# A nanobody against a CBS domain-containing protein

A lone phenylalanine was the only aromatic residue in the site on this CBS domain-containing protein. It ended a short helix, amid aliphatic side chains, acidic groups and arginine-bearing loops and strands. The structures and binding outcomes described here all came from computation, and none was measured.

Target sequence: MKTGTACNRTVFCVDGNESAREASRLMREHHVGDLVITREERGRRVPVGLVTDRDLVLEVLAQDIDPEMVTVGDLFTGPRLITAAVDEDLEDTVHSMRSHGVRRVPVVDKDGALVGIITMDDMLGLMAGQLLDVTRLISRQTEIEVERRQA

Starting nanobody: QVQLVESGGGSVQAGGSLRLSCAASGSTVSDYNMGWYRQAPGKQRELVAAIFISGSTTYADFVKGRFTISRDNAKNTVYLQMNSLKPEDTAVYYCKAREVIYGSGRPAADYWGQGTQVTVSS

Backbone model:
């Protein structure tokens, strides 16, 4: 399975110049726990960072930083953003996330433009669904066998 | 791993100035969000000033324009210029390097110096 197939294409974004306060408001408004920090390049959204509600707690509130006085770009962007290519194998994305210790990564196309986001929770949900399909196949076979005996 | 060594602390009369230095080794200071913290006896450690990877700075309210944080990438060093010192500024001052983190769900790693004592007499 390709990472682009597994990823969530409904992704909420924030510009790096927005305050930590505004990022918190966006998370509340959209009922999400993360935002991809983006910048526009040639009409495309390019991921430059990633911020979660936990990051805001740990990096702003717990550090006694005024959330109106810092931007998400100040705190949560840098040259080491880990991303996944839309056409790479999901297994390679999982290995990359494990080796870098990240629970989510932006997914990008060949030009570096944002396609979506993949999280460990999304992957667990996908694997659980596949397992459930196998168990339903087993149950269907049992039902067919019972029906044959009754016929 | 980044290693941090503070220097420039000492005793000074109220109204005086000190410049603290935080020399880094093992990594480049421009790869971290850098900060100065202080801890007075019996108090919690508190943020004094920060300089981010972007070069943007932030200051605690109690600084009130008296302190300036800066970064010299060529010397791999972060400074805290402290002017108009008051007795309540007496504390151990610590330099911190904090990694930039992206969606890991874990706290960013902090690397601390050993601290340098600042004493301001009235």
């Amino acid at each position: 399975m390709k990472t682009g197939t597994a990823c969530n294409r409904t992704v909420f974004c924030v510009d790096g110049n927005e305050s930590a306060r505004e990022a918190s408001r966006l998370m509340r408004e959209h009922h999400v726990g993360d935002l991809v920090i983006t910048r526009e390049e040639r009409g495309r959204r390019v991921p430059v960072g990633l911020v979660t509600d936990r990051d805001l707690v740990l990096e702003v509130l717990a550090q006694d930083i005024d959330p109106e006085m810092v931007t998400v770009g100040d705190l949560f962007t840098g040259p080491r953003l880990i991303t996944a290519a839309v056409d790479e194998d999901l297994e390679d994305t999982v290995h990359s996330m494990r080796s870098h210790g990240v629970r989510r990564v932006p997914v990008v196309d060949k030009d570096g433009a944002l396609v979506g986001i993949i999280t460990m929770d999304d992957m667990l949900g996908l694997m659980a669904g596949q397992l459930l399909d196998v168990t339903r196949l087993i149950s269907r076979q049992t039902e067919i066998e019972v029906e044959r005996r009754q016929a | 791993q980044v290693q941090l060594v503070e220097s420039g602390g000492g005793s000074v009369q109220a109204g005086g100035s000190l410049r603290l230095s935080c020399a880094a080794s093992g990594s480049t200071v421009s790869d971290y969000n850098m900060g100065w913290y202080r801890q007075a006896p019996g108090k919690q450690r508190e943020l004094v000033a920060a300089i981010f990877i972007s070069g943007s700075t932030t200051y605690a309210d109690f600084v009130k324009g008296r302190f300036t944080i800066s970064r010299d990438n060529a010397k791999n060093t972060v400074y805290l210029q402290m002017n108009s010192l008051k007795p309540e500024d007496t504390a151990v001052y610590y330099c911190k390097a904090r990694e930039v983190i992206y969606g890991s769900g874990r706290p960013a790693a902090d690397y601390w110096g050993q601290g340098t004592q600042v004493t301001v007499s009235s």

Numbering runs sequentially along each chain, not by an antibody scheme, and mutated positions are always the binder's. Each trial was made on, and compared with, the current lead, the best design up to that point.

## Trial 1: I to L at position 101

The binder's I101, in CDR3, only grazed target D55. Leucine was predicted to impair binding. No reliable pose emerged, so the contacts could not explain why moving a methyl branch mattered.

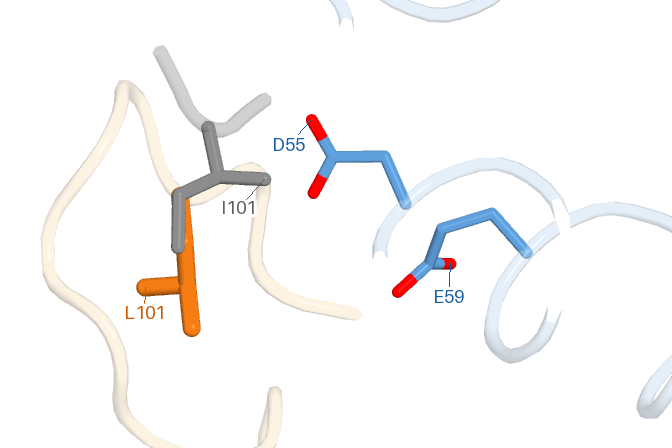
I to L at position 101 near target D55 and E59, with the old side chain gray, the new one orange and target residues blue. The close-ups each come from a single predicted structure, whose polar contacts are dashed; the discussion ignores those that don't recur across predictions.

## Trial 2: R to H at position 98

R98 in CDR3 lay against target E59 and formed a salt bridge with it. With histidine, computed binding went down and the model could not place the binder confidently. Shorter and mostly neutral, histidine probably could not sustain the charge pair.

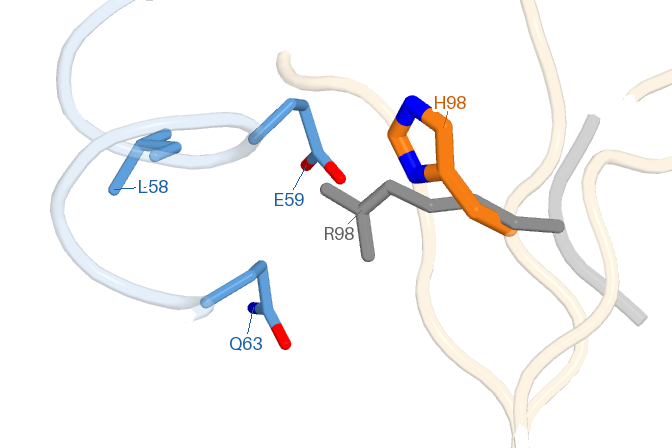
R to H at position 98, with target L58, E59 and Q63.

## Trial 3: T to I at position 58

The binder's T58, in CDR2, had no lasting target contact. The mutation was predicted to be harmless, but no real help. Isoleucine reached target V70, a hydrophobic contact that apparently added little, and threonine stayed.

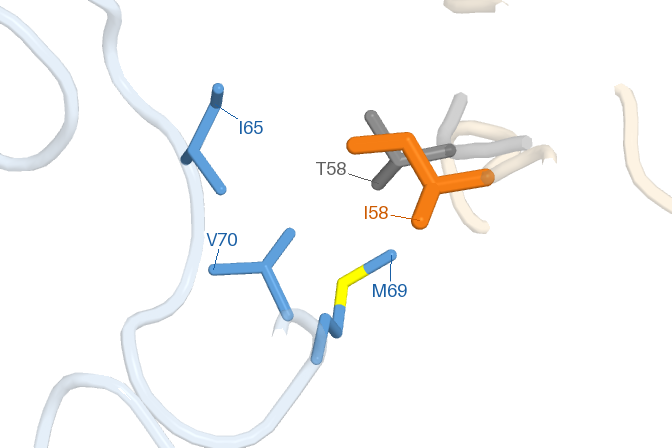
T to I at position 58, with target I65, M69 and V70.

## Trial 4: V to S at position 100 and A to F at position 108

In CDR3, V100 rested on target F76 and A108 brushed target E59. Predicted affinity was lower for the pair. Without a dependable pose, neither the polar serine nor the bulky phenylalanine could be singled out.

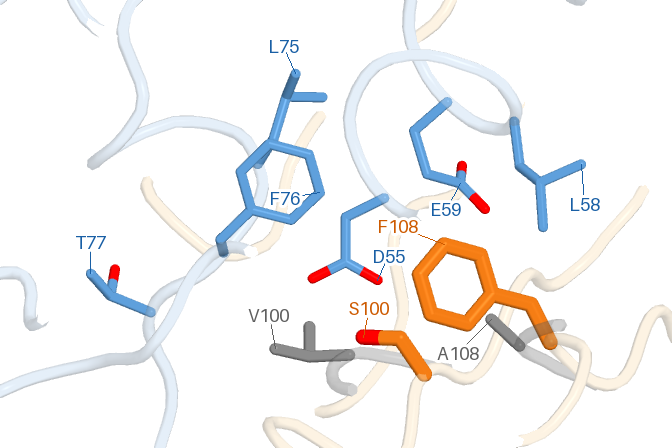
V to S at position 100 and A to F at position 108, with target residues including E59 and F76.

## Trial 5: V to A at position 100 and S to G at position 104

Besides the contact between binder V100 and target F76, CDR3 lightly touched target G101, V102 and R103 through S104. Together the mutations were predicted to improve binding, and this design became the current lead.

A100 made no steady contact, while G104 skimmed target L50, T52, D55 and R103. Binder I101 now packed against target E59 and F76, though binder Y102 lost its hydrogen bond to the target G78 backbone. Smaller residues may have let the loop resettle, but neither could be credited alone.

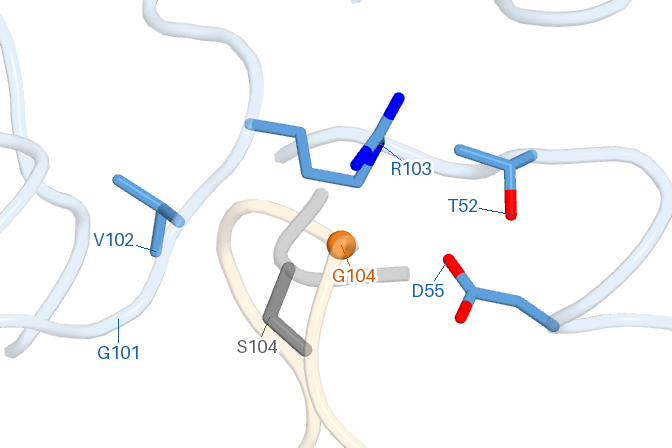
S to G at position 104, with target T52, D55, G101, V102 and R103.

## Trial 6: G to E at position 104

Binder G104 sat loosely beside target L50, T52, D55 and R103. Glutamate was predicted to be harmful. It met target V102 and hydrogen-bonded to the target R103 backbone, and new backbone bonds appeared elsewhere, but binder I101 left target F76. An acid near target D55, or the loss of glycine's flexibility, may have outweighed the gains.

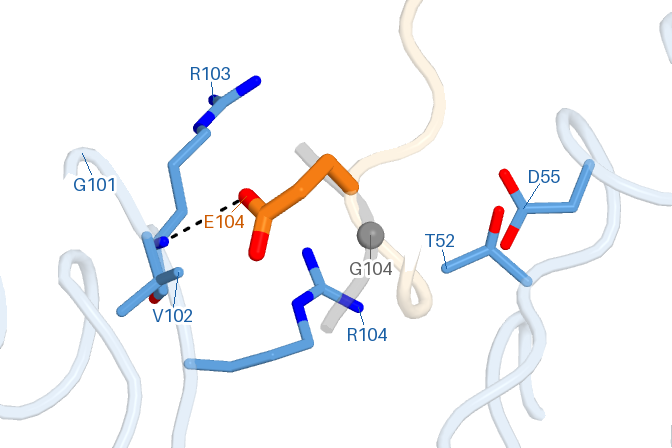
G to E at position 104, with target residues including D55, V102 and R103.

## Trial 7: N to R at position 33

N33 in CDR1 was in marginal contact with target L75. Computed binding went down with arginine, even though it packed on L75 and gave target E59 both a salt bridge and a backbone hydrogen bond. These contacts did not explain the loss, although a second cation near binder R98 might have been costly.

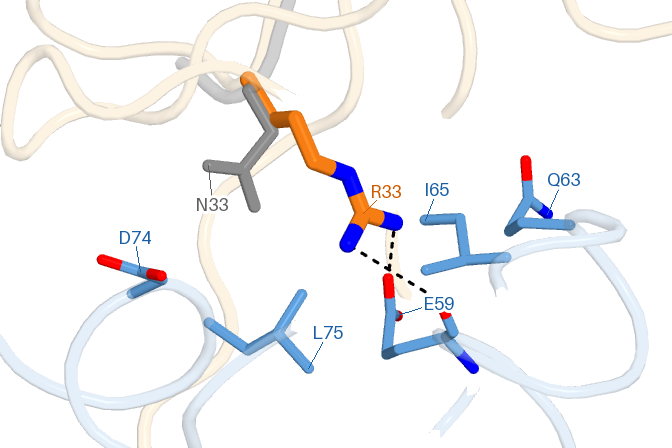
N to R at position 33, with target residues including E59 and L75.

## Trial 8: R to W at position 106

The binder's R106, in CDR3, leaned on target G101. Tryptophan left predicted affinity about the same and was not kept. Its ring scarcely reached that glycine, suggesting that arginine's packing and charge contributed little.

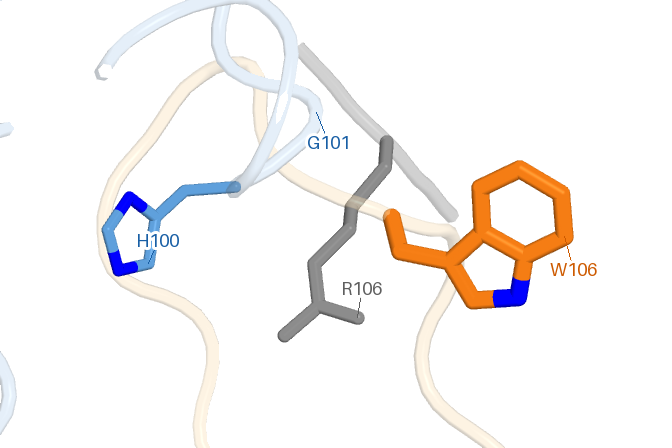
R to W at position 106, with target H100 and G101.

## Trial 9: D to W at position 31

D31 in CDR1, which began with a salt bridge to target R80, touched it only lightly in the current lead. Tryptophan was predicted to impair binding. It came no closer to R80, and binder Y102 replaced I101 against target F76. Removing an acid beside the arginine probably cost some electrostatic attraction.

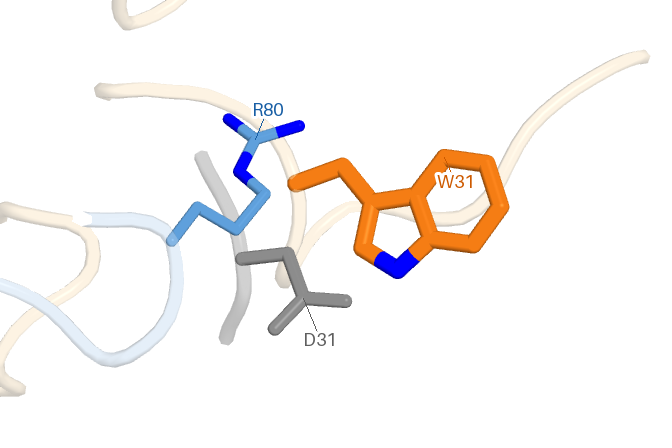
D to W at position 31, with target R80.

## Trial 10: G to N at position 103

Binder G103, in the middle of CDR3, made only a glancing contact with target L50. Asparagine was predicted to be helpful and was carried forward. It hydrogen-bonded to the backbones of target I82 and R104 and packed against target I82 and V102. A compact amide suits exposed backbone, which likely more than offset binder I101 losing target F76.

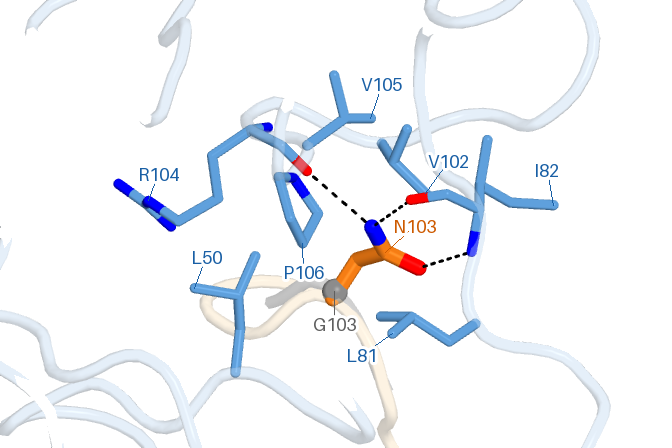
G to N at position 103, with target residues including I82, V102 and R104.

## Trial 11: N to L at position 33 and A to V at position 100

Binder N33 brushed target D74 and L75, while binder A100 had no regular partner. Predicted affinity was far lower. L33 stayed peripheral and V100 regained target F76, but three contacts disappeared: binder F52 with target I65, binder S56 with target D74, and the packing of binder R98 on target E59. The pair seemed to disturb neighbouring anchors, with each mutation's share unknown.

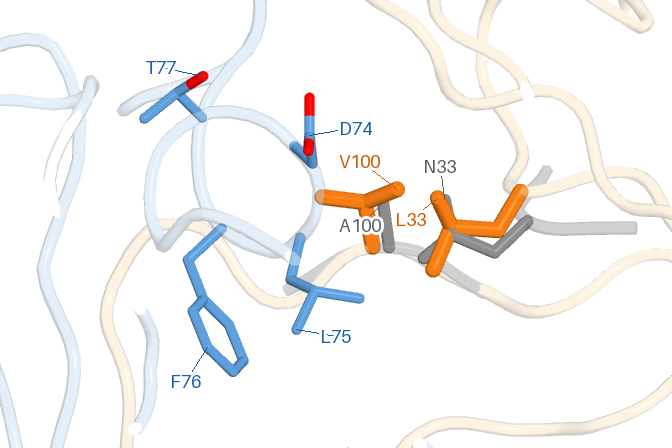
N to L at position 33 and A to V at position 100, with target D74, L75, F76 and T77.

## Trial 12: A to I at position 100

Binder A100 still had no consistent target contact. With isoleucine as the only change, computed binding went down. The larger side chain merely grazed target L75 and T77, so its branched bulk may have constrained the loop without filling a pocket.

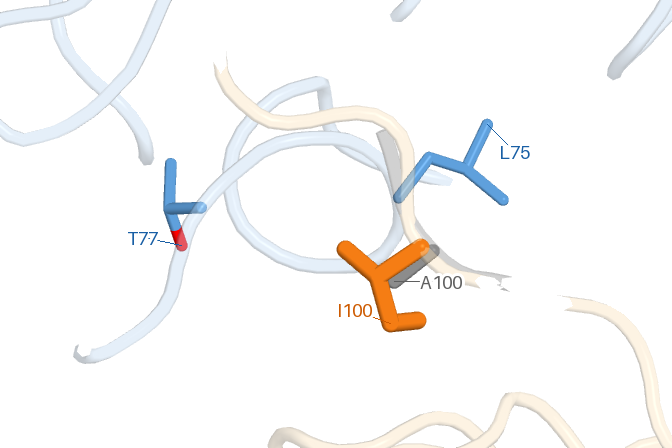
A to I at position 100, with target L75 and T77.

## Trial 13: Y to D at position 102

Y102 in CDR3 lay across target T77, G78, R80 and L81 and paired its backbone with that of target L50. Aspartate was predicted to be harmful. It kept the pairing and added hydrogen bonds to the target G78, R80 and L81 backbones, but lost target T77. The salt bridge from binder D31 to target R80 also went. The new bonds probably could not replace the ring's broad surface.

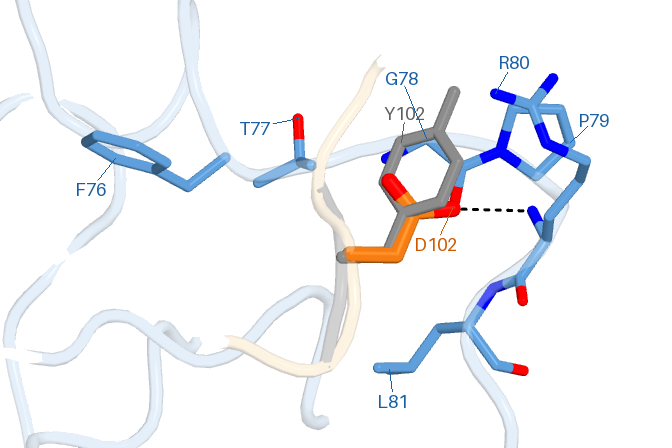
Y to D at position 102, with target residues including T77, G78, R80 and L81.

## Trial 14: R to G at position 106

In the current lead, binder R106 hydrogen-bonded to the backbone of target H100. Glycine was predicted to improve binding and was retained. It had no steady contact itself, but the binder's framework Y37 gained a hydrogen bond to the target Q63 backbone, and binder G104 bonded through its backbone to target R104. Since tryptophan had changed little, the benefit probably came from less bulk or more flexibility rather than lost charge.

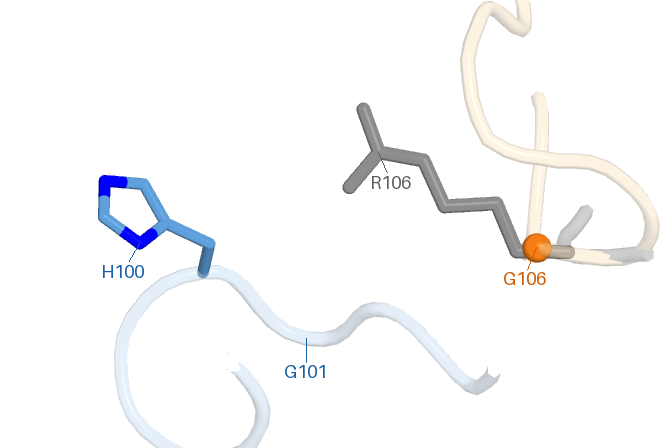
R to G at position 106, with target H100 and G101.

## Trial 15: Y to F at position 102 and G to A at position 104

Binder Y102 covered target T77, G78, R80 and L81 and bonded to the target L50 backbone, while binder G104 bonded to target R104. The mutations were predicted to impair binding.

F102 lost target L50 and L81, and A104 packed on L50 instead of bonding to R104. Binder N103 shifted from target R104 toward R80 and L81, binder T58 reached the target M69 backbone, and binder D31 lost its salt bridge. The loop apparently rearranged, whether from the missing hydroxyl, the added methyl or both.

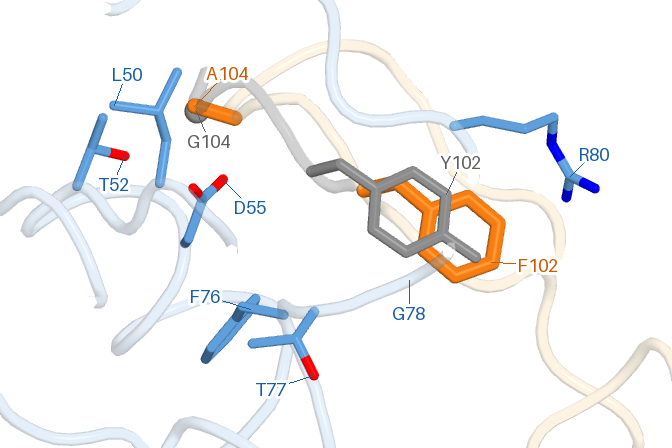
Y to F at position 102 and G to A at position 104, with target residues including L50, T77 and R80.

## Trial 16: N to A at position 103 and G to Y at position 105

Binder N103 held the target I82 and R104 backbones, and the backbone of binder G105 bonded to target D55. Computed binding went down sharply. A103 settled on target L50 and T52, and Y105 on target G101 and V102. Binder Y102 and G104 lost their backbone bonds, and binder D31 its salt bridge. Packing probably could not replace this polar network, though the two effects were inseparable.

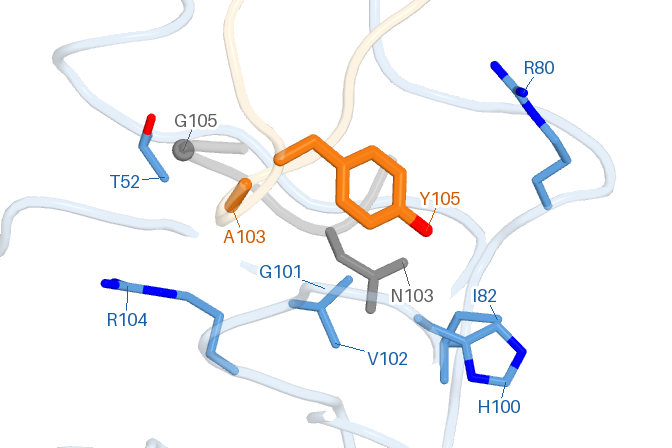
N to A at position 103 and G to Y at position 105, with target residues including T52, I82, G101 and V102.

## Trial 17: S to R at position 54 and N to W at position 103

S54 in CDR2 hydrogen-bonded to target D74, while binder N103 engaged target I82, V102 and R104. Predicted affinity was much lower, and the pose moved.

R54 formed a salt bridge with target D74 and a hydrogen bond to target T71. W103 lay against target I37, G49, L50, F76 and L81. Yet binder D31, Y37 and F52 lost their contacts with target R80, Q63 and L75, respectively, and binder D61 approached the like-charged target D66. One or both large side chains likely displaced the nanobody.

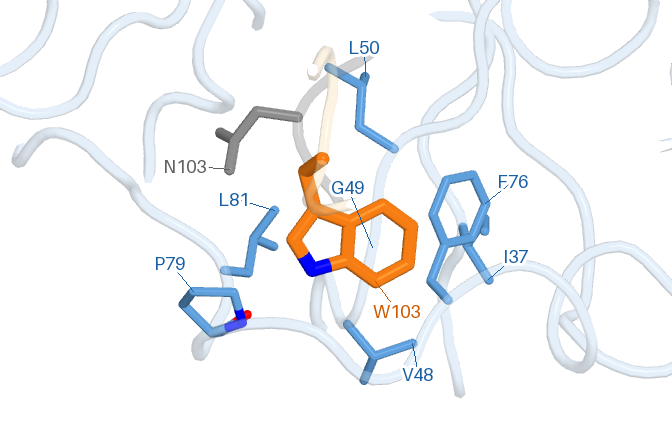
N to W at position 103, with target residues including I37, L50, F76 and L81.

## The resulting design

The best design came from trial 14 and carried V to A at position 100, G to N at position 103, S to G at position 104 and R to G at position 106. Its predicted binding was far better than the start's, with a confidently modelled interface.

Final nanobody: QVQLVESGGGSVQAGGSLRLSCAASGSTVSDYNMGWYRQAPGKQRELVAAIFISGSTTYADFVKGRFTISRDNAKNTVYLQMNSLKPEDTAVYYCKAREAIYNGGGPAADYWGQGTQVTVSS

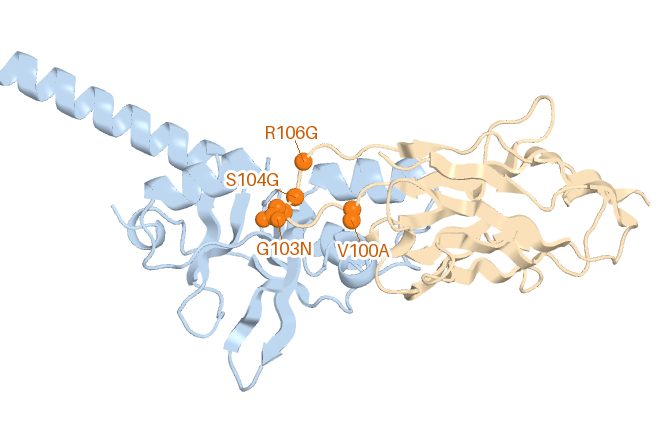
The final complex, with the target pale blue, the binder pale orange and side chains that differ from the start as orange spheres.

## What the predictions favor

The predictions favored a CDR3 that read the target's backbone: tyrosine at binder position 102 along target T77 to L81, a compact amide at 103 bonding to target I82 and R104, and glycines at 104 to 106. Alanine at 100 and isoleucine at 101 completed that loop, and neither needed to pack on target F76.

Around it, the best model paired binder R98 with target E59 and binder D31 with target R80. Binder S54 and S56 bonded to target D74, Y37 and K96 bonded to target Q63, and F52 and L47 covered the hydrophobic patch around target I65. Most of these supporting positions were never varied alone.

The predictions argued against added bulk at binder positions 31, 33 and 100, an acid at 102 or 104, and loss of the arginine at 98. Extra salt bridges and hydrogen bonds often accompanied weaker computed binding, so a new contact was best judged alongside whatever it displaced.